Editing a nanobody against a carboxymuconolactone decarboxylase family protein

Target, a carboxymuconolactone decarboxylase family protein from Chengkuizengella: MSFDKGISNIKEIAGADGIHAVEAIQDLHPDIHKYIVQFGFGEIYSRSELDRKQQEMITISCLITLGDTANQLRFHFKAALNIGITPQELFGIVIHCIPYAGFPRVLNALQIAKEIIDEAN

Starting nanobody, numbered sequentially rather than by an antibody scheme: QVQLVESGGGLVQAGASLRLSCAASGSYSTSGAHRMGWYRQAPGKQRELVAAITLRSDRTNYADSVKGRFTISRDRAKNMVYLQMNSLKPEDTAVYYCNFLDVQGLGYEASWGQGTQVTVSS

The predicted pose of the binder on its target:
Amino acid sequence: MSFDKGISNIKEIAGADGIHAVEAIQDLHPDIHKYIVQFGFGEIYSRSELDRKQQEMITISCLITLGDTANQLRFHFKAALNIGITPQELFGIVIHCIPYAGFPRVLNALQIAKEIIDEAN
Amino acid sequence: QVQLVESGGGLVQAGASLRLSCAASGSYSTSGAHRMGWYRQAPGKQRELVAAITLRSDRTNYADSVKGRFTISRDRAKNMVYLQMNSLKPEDTAVYYCNFLDVQGLGYEASWGQGTQVTVSS
Repeated sequence: MSFDKGISNIKEIAGADGIHAVEAIQDLHPDIHKYIVQFGFGEIYSRSELDRKQQEMITISCLITLGDTANQLRFHFKAALNIGITPQELFGIVIHCIPYAGFPRVLNALQIAKEIIDEAN
Repeated sequence: QVQLVESGGGLVQAGASLRLSCAASGSYSTSGAHRMGWYRQAPGKQRELVAAITLRSDRTNYADSVKGRFTISRDRAKNMVYLQMNSLKPEDTAVYYCNFLDVQGLGYEASWGQGTQVTVSS
């Protein structure tokens, strides 16, 4: 079932802390939690065209460009490291966004990436 | 920062019970969702979630391997979280860690206890 697949994918991508954080969304609204788990992670992330690293690079780039997404960037930077994106690659993803998202959004994201990488050491 | 102190681990025989306690202190964001829980790590294995409780709503989650045997609960006044572990099996042998998550829009900050050893002999 897509919900159970979503839980499994979140555990794989974001680890035990990440699944625990996603479960906290139930307290905001149980339907939003269901849509995130079942559709976002259960259906979209279960597509086979892109591997886990490619998926996270796209998600991070979209979040940087969208802006006002610091909390979601914190989640996905941790997830990226968990699935094996290196700190060098993560900085590369963020920097690559400059011509398309602009310096202000990228500077905000870079600070978050630095914090997350420093926490992992 | 949230500080966590675990207690209650030990050596027991299969089929016995143990009760783990976790005292939380310190400060955290007032706007976040706050969850406390127990993770365990056996030698050579990844740390896994055992049980969690949301501090605002008392909503609980359990790993499939412990459902029906373990119960997580809390004392709101003392800021304590407990794990009642019944019908213990040798497979439950692990270091058990208390965890506190401050969660905002999927972003999270985690705090961990030092861990308490639980050993279940056959």

All structures and binding effects described here are computed, not measured.

What does E109D, in CDR3, do to the starting design, which serves as the template? Predicted affinity is essentially unchanged, so the edit is not kept. The shorter aspartate gains a salt bridge with the target's R74 but, like the glutamate, sits near the target's negatively charged E119. That lingering repulsion may limit any benefit.

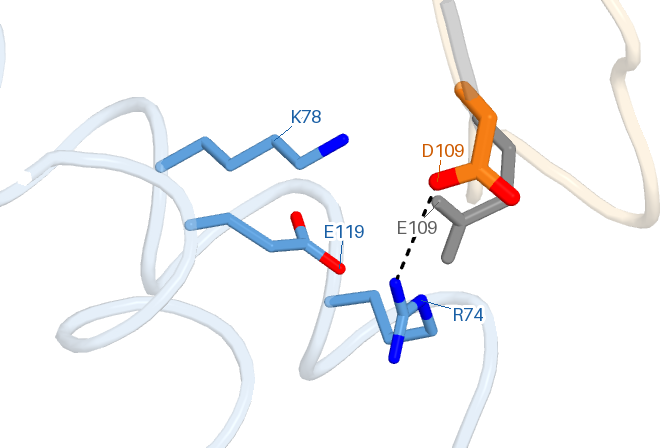
Close-up of E109D, with the old side chain in gray, the new one in orange and target residues R74, K78 and E119 in blue. Dashes in these pictures mark polar contacts in a single prediction; the text counts only contacts that most of the models share.

How does G107D, also in CDR3, fare? Predicted affinity falls. The glycine makes a backbone-to-backbone hydrogen bond with the target's N71, whereas the variant cannot be placed with confidence. This close approach may depend on glycine's small size and flexibility.

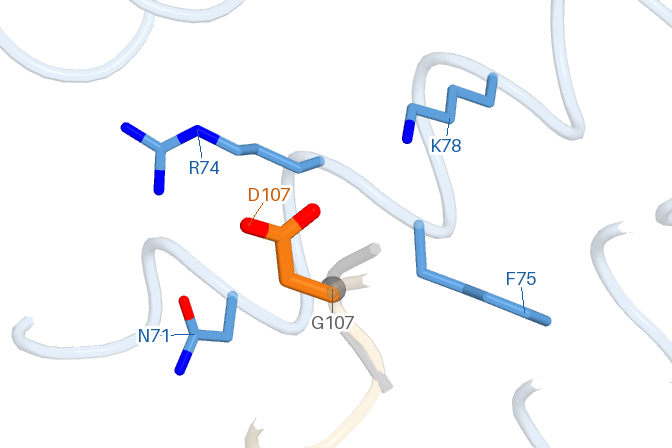
G107D with target residues N71, R74, F75 and K78.

What happens with L106Q, one position earlier? The calculation disfavors it. Leucine rests against the target's V22, I25 and F75, and with glutamine no reliable binding arrangement emerges. A polar amide is probably a poor match for this hydrophobic patch.

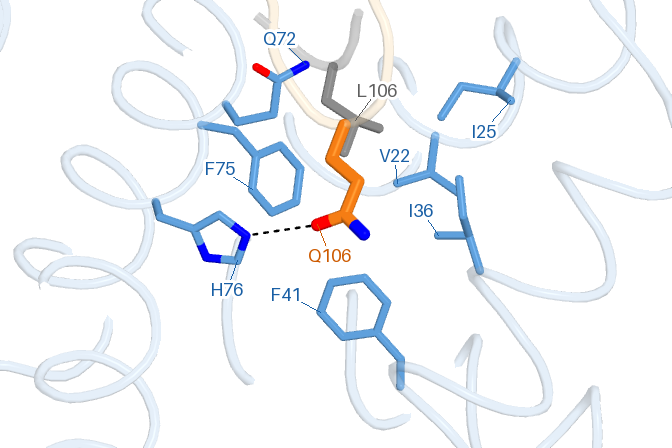
L106Q with target residues V22, I25, I36, F41, Q72, F75 and H76.

What is the effect of L101P, near the start of CDR3? It is predicted to be harmful. The leucine lies against the target's H20, while the proline variant's position is uncertain. Proline has less reach and constrains the backbone, and either change could disturb that contact.

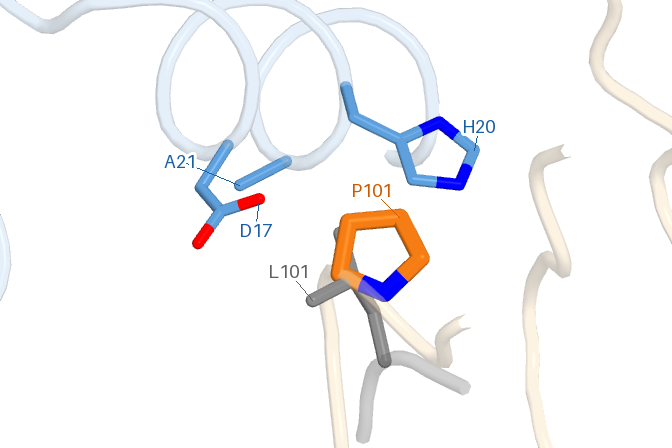
L101P laid onto the template's pose, with target residues D17, H20 and A21.

How does the CDR3 edit G105F compare with the template? Predicted affinity decreases. The glycine's backbone hydrogen-bonds to the target's Q72, and the phenylalanine variant yields no dependable model of the complex. There may be too little room for a side chain here.

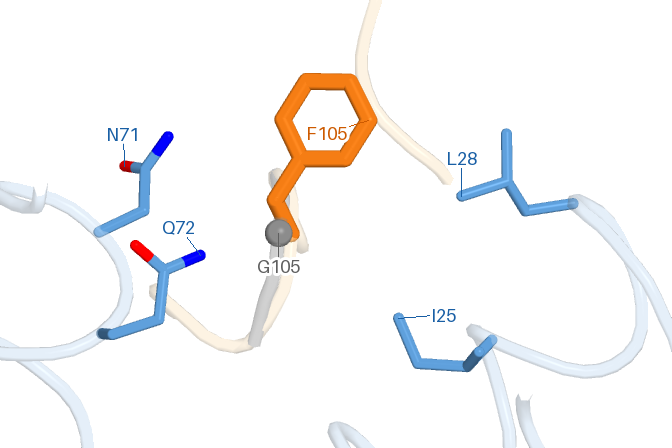
G105F with target residues I25, L28, N71 and Q72.

What follows from V103Y in the same loop? This edit is disfavored by the calculation. Valine sits against the target's A21 and A24, but with tyrosine the nanobody finds no convincing fit. A compact nonpolar group likely suits this stretch of helix better than a long aromatic one.

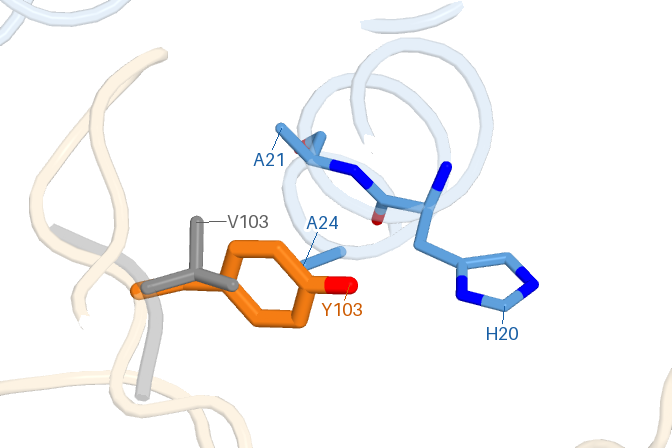
V103Y with target residues H20, A21 and A24.

Back at binder position 101, what does L101A do? Predicted affinity falls, and the placement on the target is again doubtful. Alanine lacks proline's backbone constraint, so the two results together suggest that leucine's side chain itself matters, probably by reaching the target's H20.

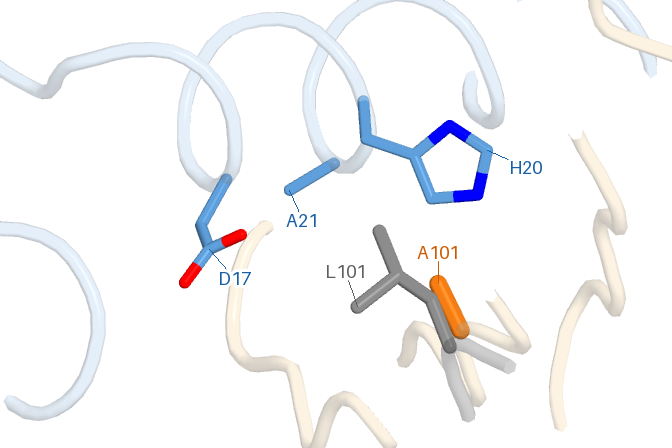
L101A with target residues D17, H20 and A21.

What comes of exchanging one CDR3 ring for another with Y108H? The exchange is predicted to be harmful. Tyrosine touches the target's D17, G18, A21, F75 and K78, and its backbone hydrogen-bonds to K78. The histidine variant has no trustworthy pose, perhaps because a smaller, more polar ring cannot cover that surface.

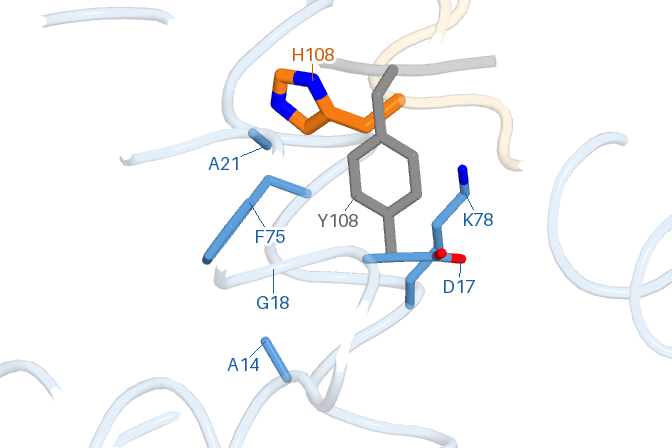
Y108H with target residues A14, D17, G18, A21, F75 and K78.

How does G105D turn out? Predicted affinity decreases. Where glycine bonds through its backbone to the target's Q72, aspartate leaves the complex poorly defined. Since both an aromatic and a small acidic residue are disfavored, the likely common cause is the loss of glycine's compactness or backbone freedom.

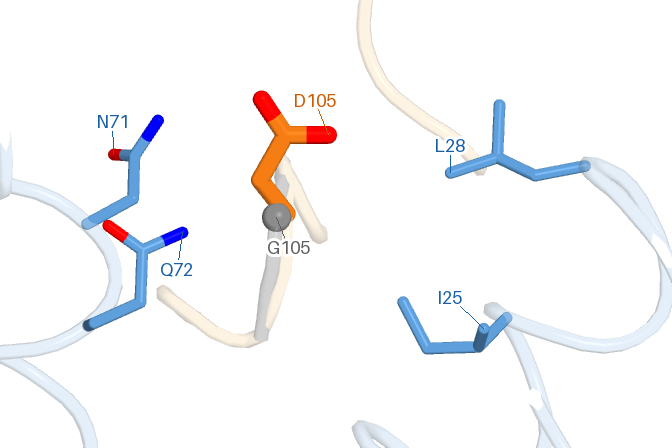
G105D with target residues I25, L28, N71 and Q72.

What about the neighboring edit Q104G? The calculation disfavors it and gives no clear placement. The glutamine hydrogen-bonds to the target's N71 through its backbone, which glycine could also do, so the contacts do not explain the result. Added flexibility may unsettle the loop.

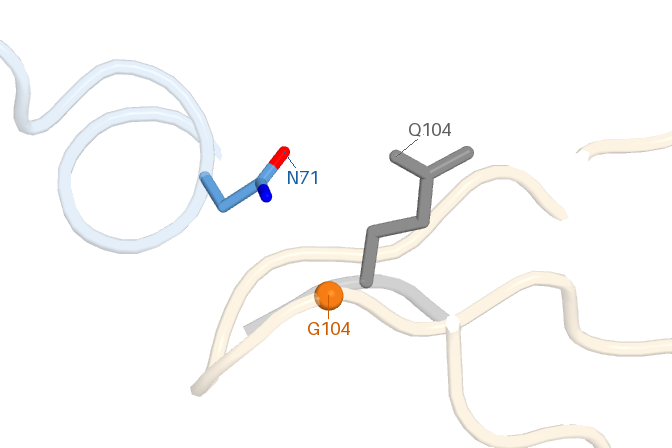
Q104G with target residue N71.

Moving to CDR1, what does R35A do? Predicted affinity rises sharply, and this variant becomes the template. Arginine hydrogen-bonds to the target's H20 and lies against H20, E23 and A24, whereas alanine only grazes H20 and A24. Elsewhere, the binder's A33 gains contact with the target's A24, and the backbones of binder residues L55 and R56 gain hydrogen bonds to the target's D27, although the binder's R59 loses its salt bridge with D27. The bulky arginine may have been keeping CDR1 and CDR2 from settling against the helix, despite its own contacts.

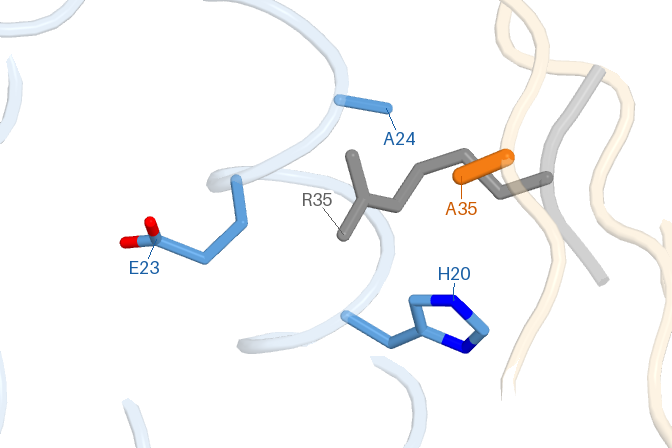
R35A with target residues H20, E23 and A24.

On this template, what is the result of G105L? Predicted affinity falls steeply. Leucine keeps the backbone hydrogen bond to the target's Q72 and adds contact with N71, while the binder's A52 and L101 pick up the target's H20 and D17, respectively. However, the binder's A33 loses the target's A24, and its T54 and L55 lose their hydrogen bonds to the target's D27. Making room for a side chain at 105 seems to shift the nanobody at the expense of more valuable contacts.

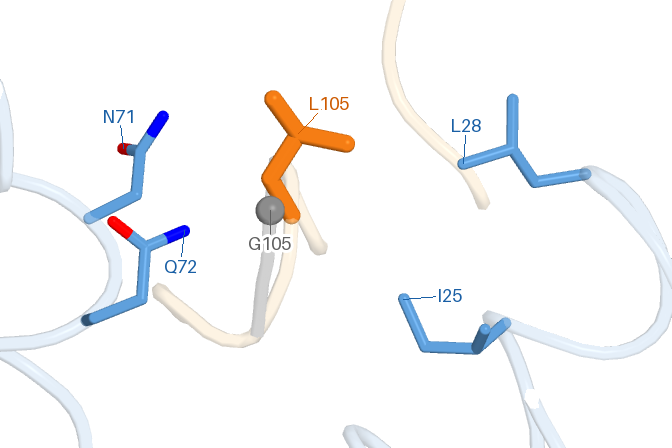
G105L with target residues I25, L28, N71 and Q72.

What does the conservative CDR2 edit R59K bring? It is predicted to be helpful and joins R35A in the template. Arginine and lysine both rest against the target's Q26, so the contacts offer no clear explanation. With the salt bridge to the target's D27 already gone, the slimmer lysine may simply fit more easily.

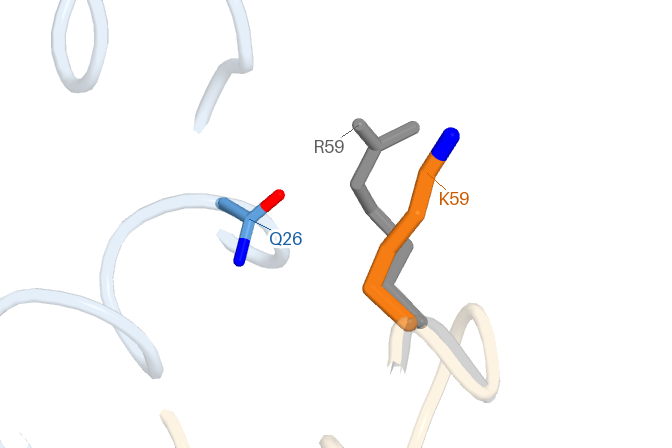
R59K with target residue Q26.

Returning to CDR3, how does Y108P fare? Predicted affinity decreases greatly, and no credible pose is found. Proline cannot match tyrosine's spread across the target's D17, G18, A21, F75 and K78, and it may also distort the backbone that bonds to K78. As with histidine, losing the large aromatic surface is a plausible cause.

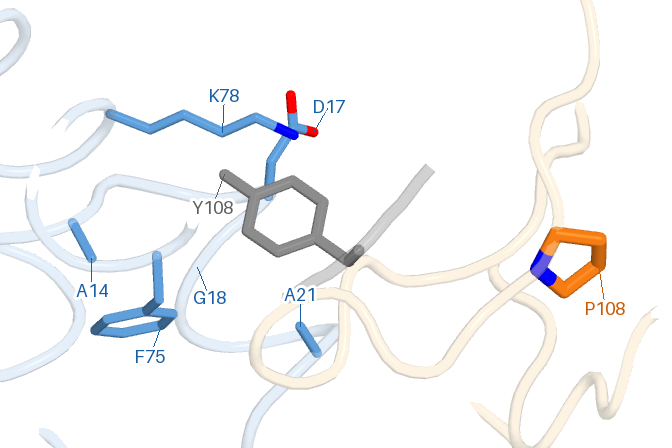
Y108P laid onto the template's pose, with target residues A14, D17, G18, A21, F75 and K78.

What is the outcome of A33V in CDR1? Predicted affinity increases, and the edit is kept. Alanine touches the target's A24 and L28 in the template, and valine retains both while also reaching I25 and D27. Its two extra methyl groups probably fill spare room against this largely nonpolar part of the target.

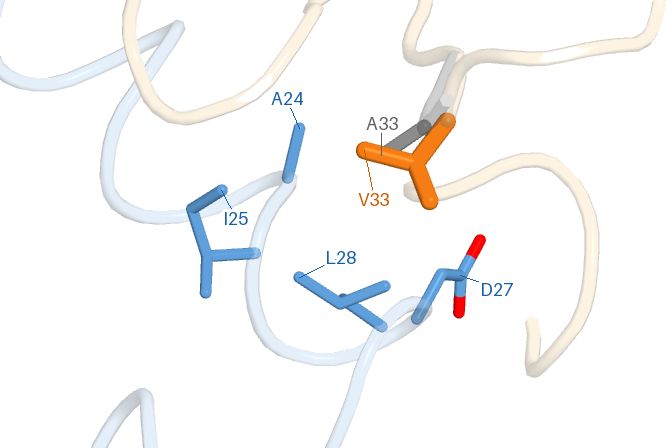
A33V with target residues A24, I25, D27 and L28.

The best design overall carries A33V+R35A+R59K. It is strongly favored over the starting nanobody by the calculation, and its interface is modelled with confidence.

Final sequence: QVQLVESGGGLVQAGASLRLSCAASGSYSTSGVHAMGWYRQAPGKQRELVAAITLRSDKTNYADSVKGRFTISRDRAKNMVYLQMNSLKPEDTAVYYCNFLDVQGLGYEASWGQGTQVTVSS

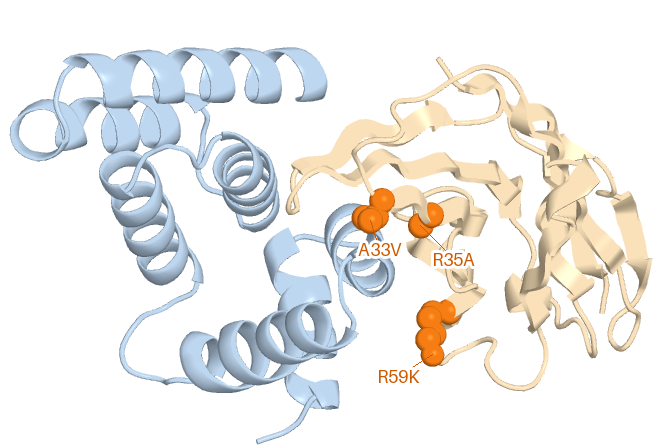
The whole final complex, with the target in pale blue, the binder in pale orange and the side chains that differ from the start as orange spheres.

What, then, does this target want from a binder? The predictions favor close nonpolar packing along its helices. In CDR3, that means leucine at 101 against the target's H20 and A21, a compact valine at 103 against A21 and A24, leucine at 106 on V22, I25 and F75, and a large aromatic residue at 108 spanning D17 to K78. The backbone of binder residues 104, 105 and 107 hydrogen-bonds to the target's N71 and Q72, with glutamine preferred to glycine at 104 and glycine preferred at the other two.

In CDR1, the predictions favor a small residue at 35 and valine at 33. CDR2 residues 54 to 57 surround the target's D27 with hydrogen bonds, many from the backbone, and lysine is preferred to arginine at 59. Either acidic residue serves at binder position 109.

The calculations argue against side chains at 105 and 107, bulk at 35 and 103, a polar residue at 106, and smaller residues or proline at 101 and 108. They also caution against judging an edit by its own contacts, since its effect on the rest of the interface can matter more.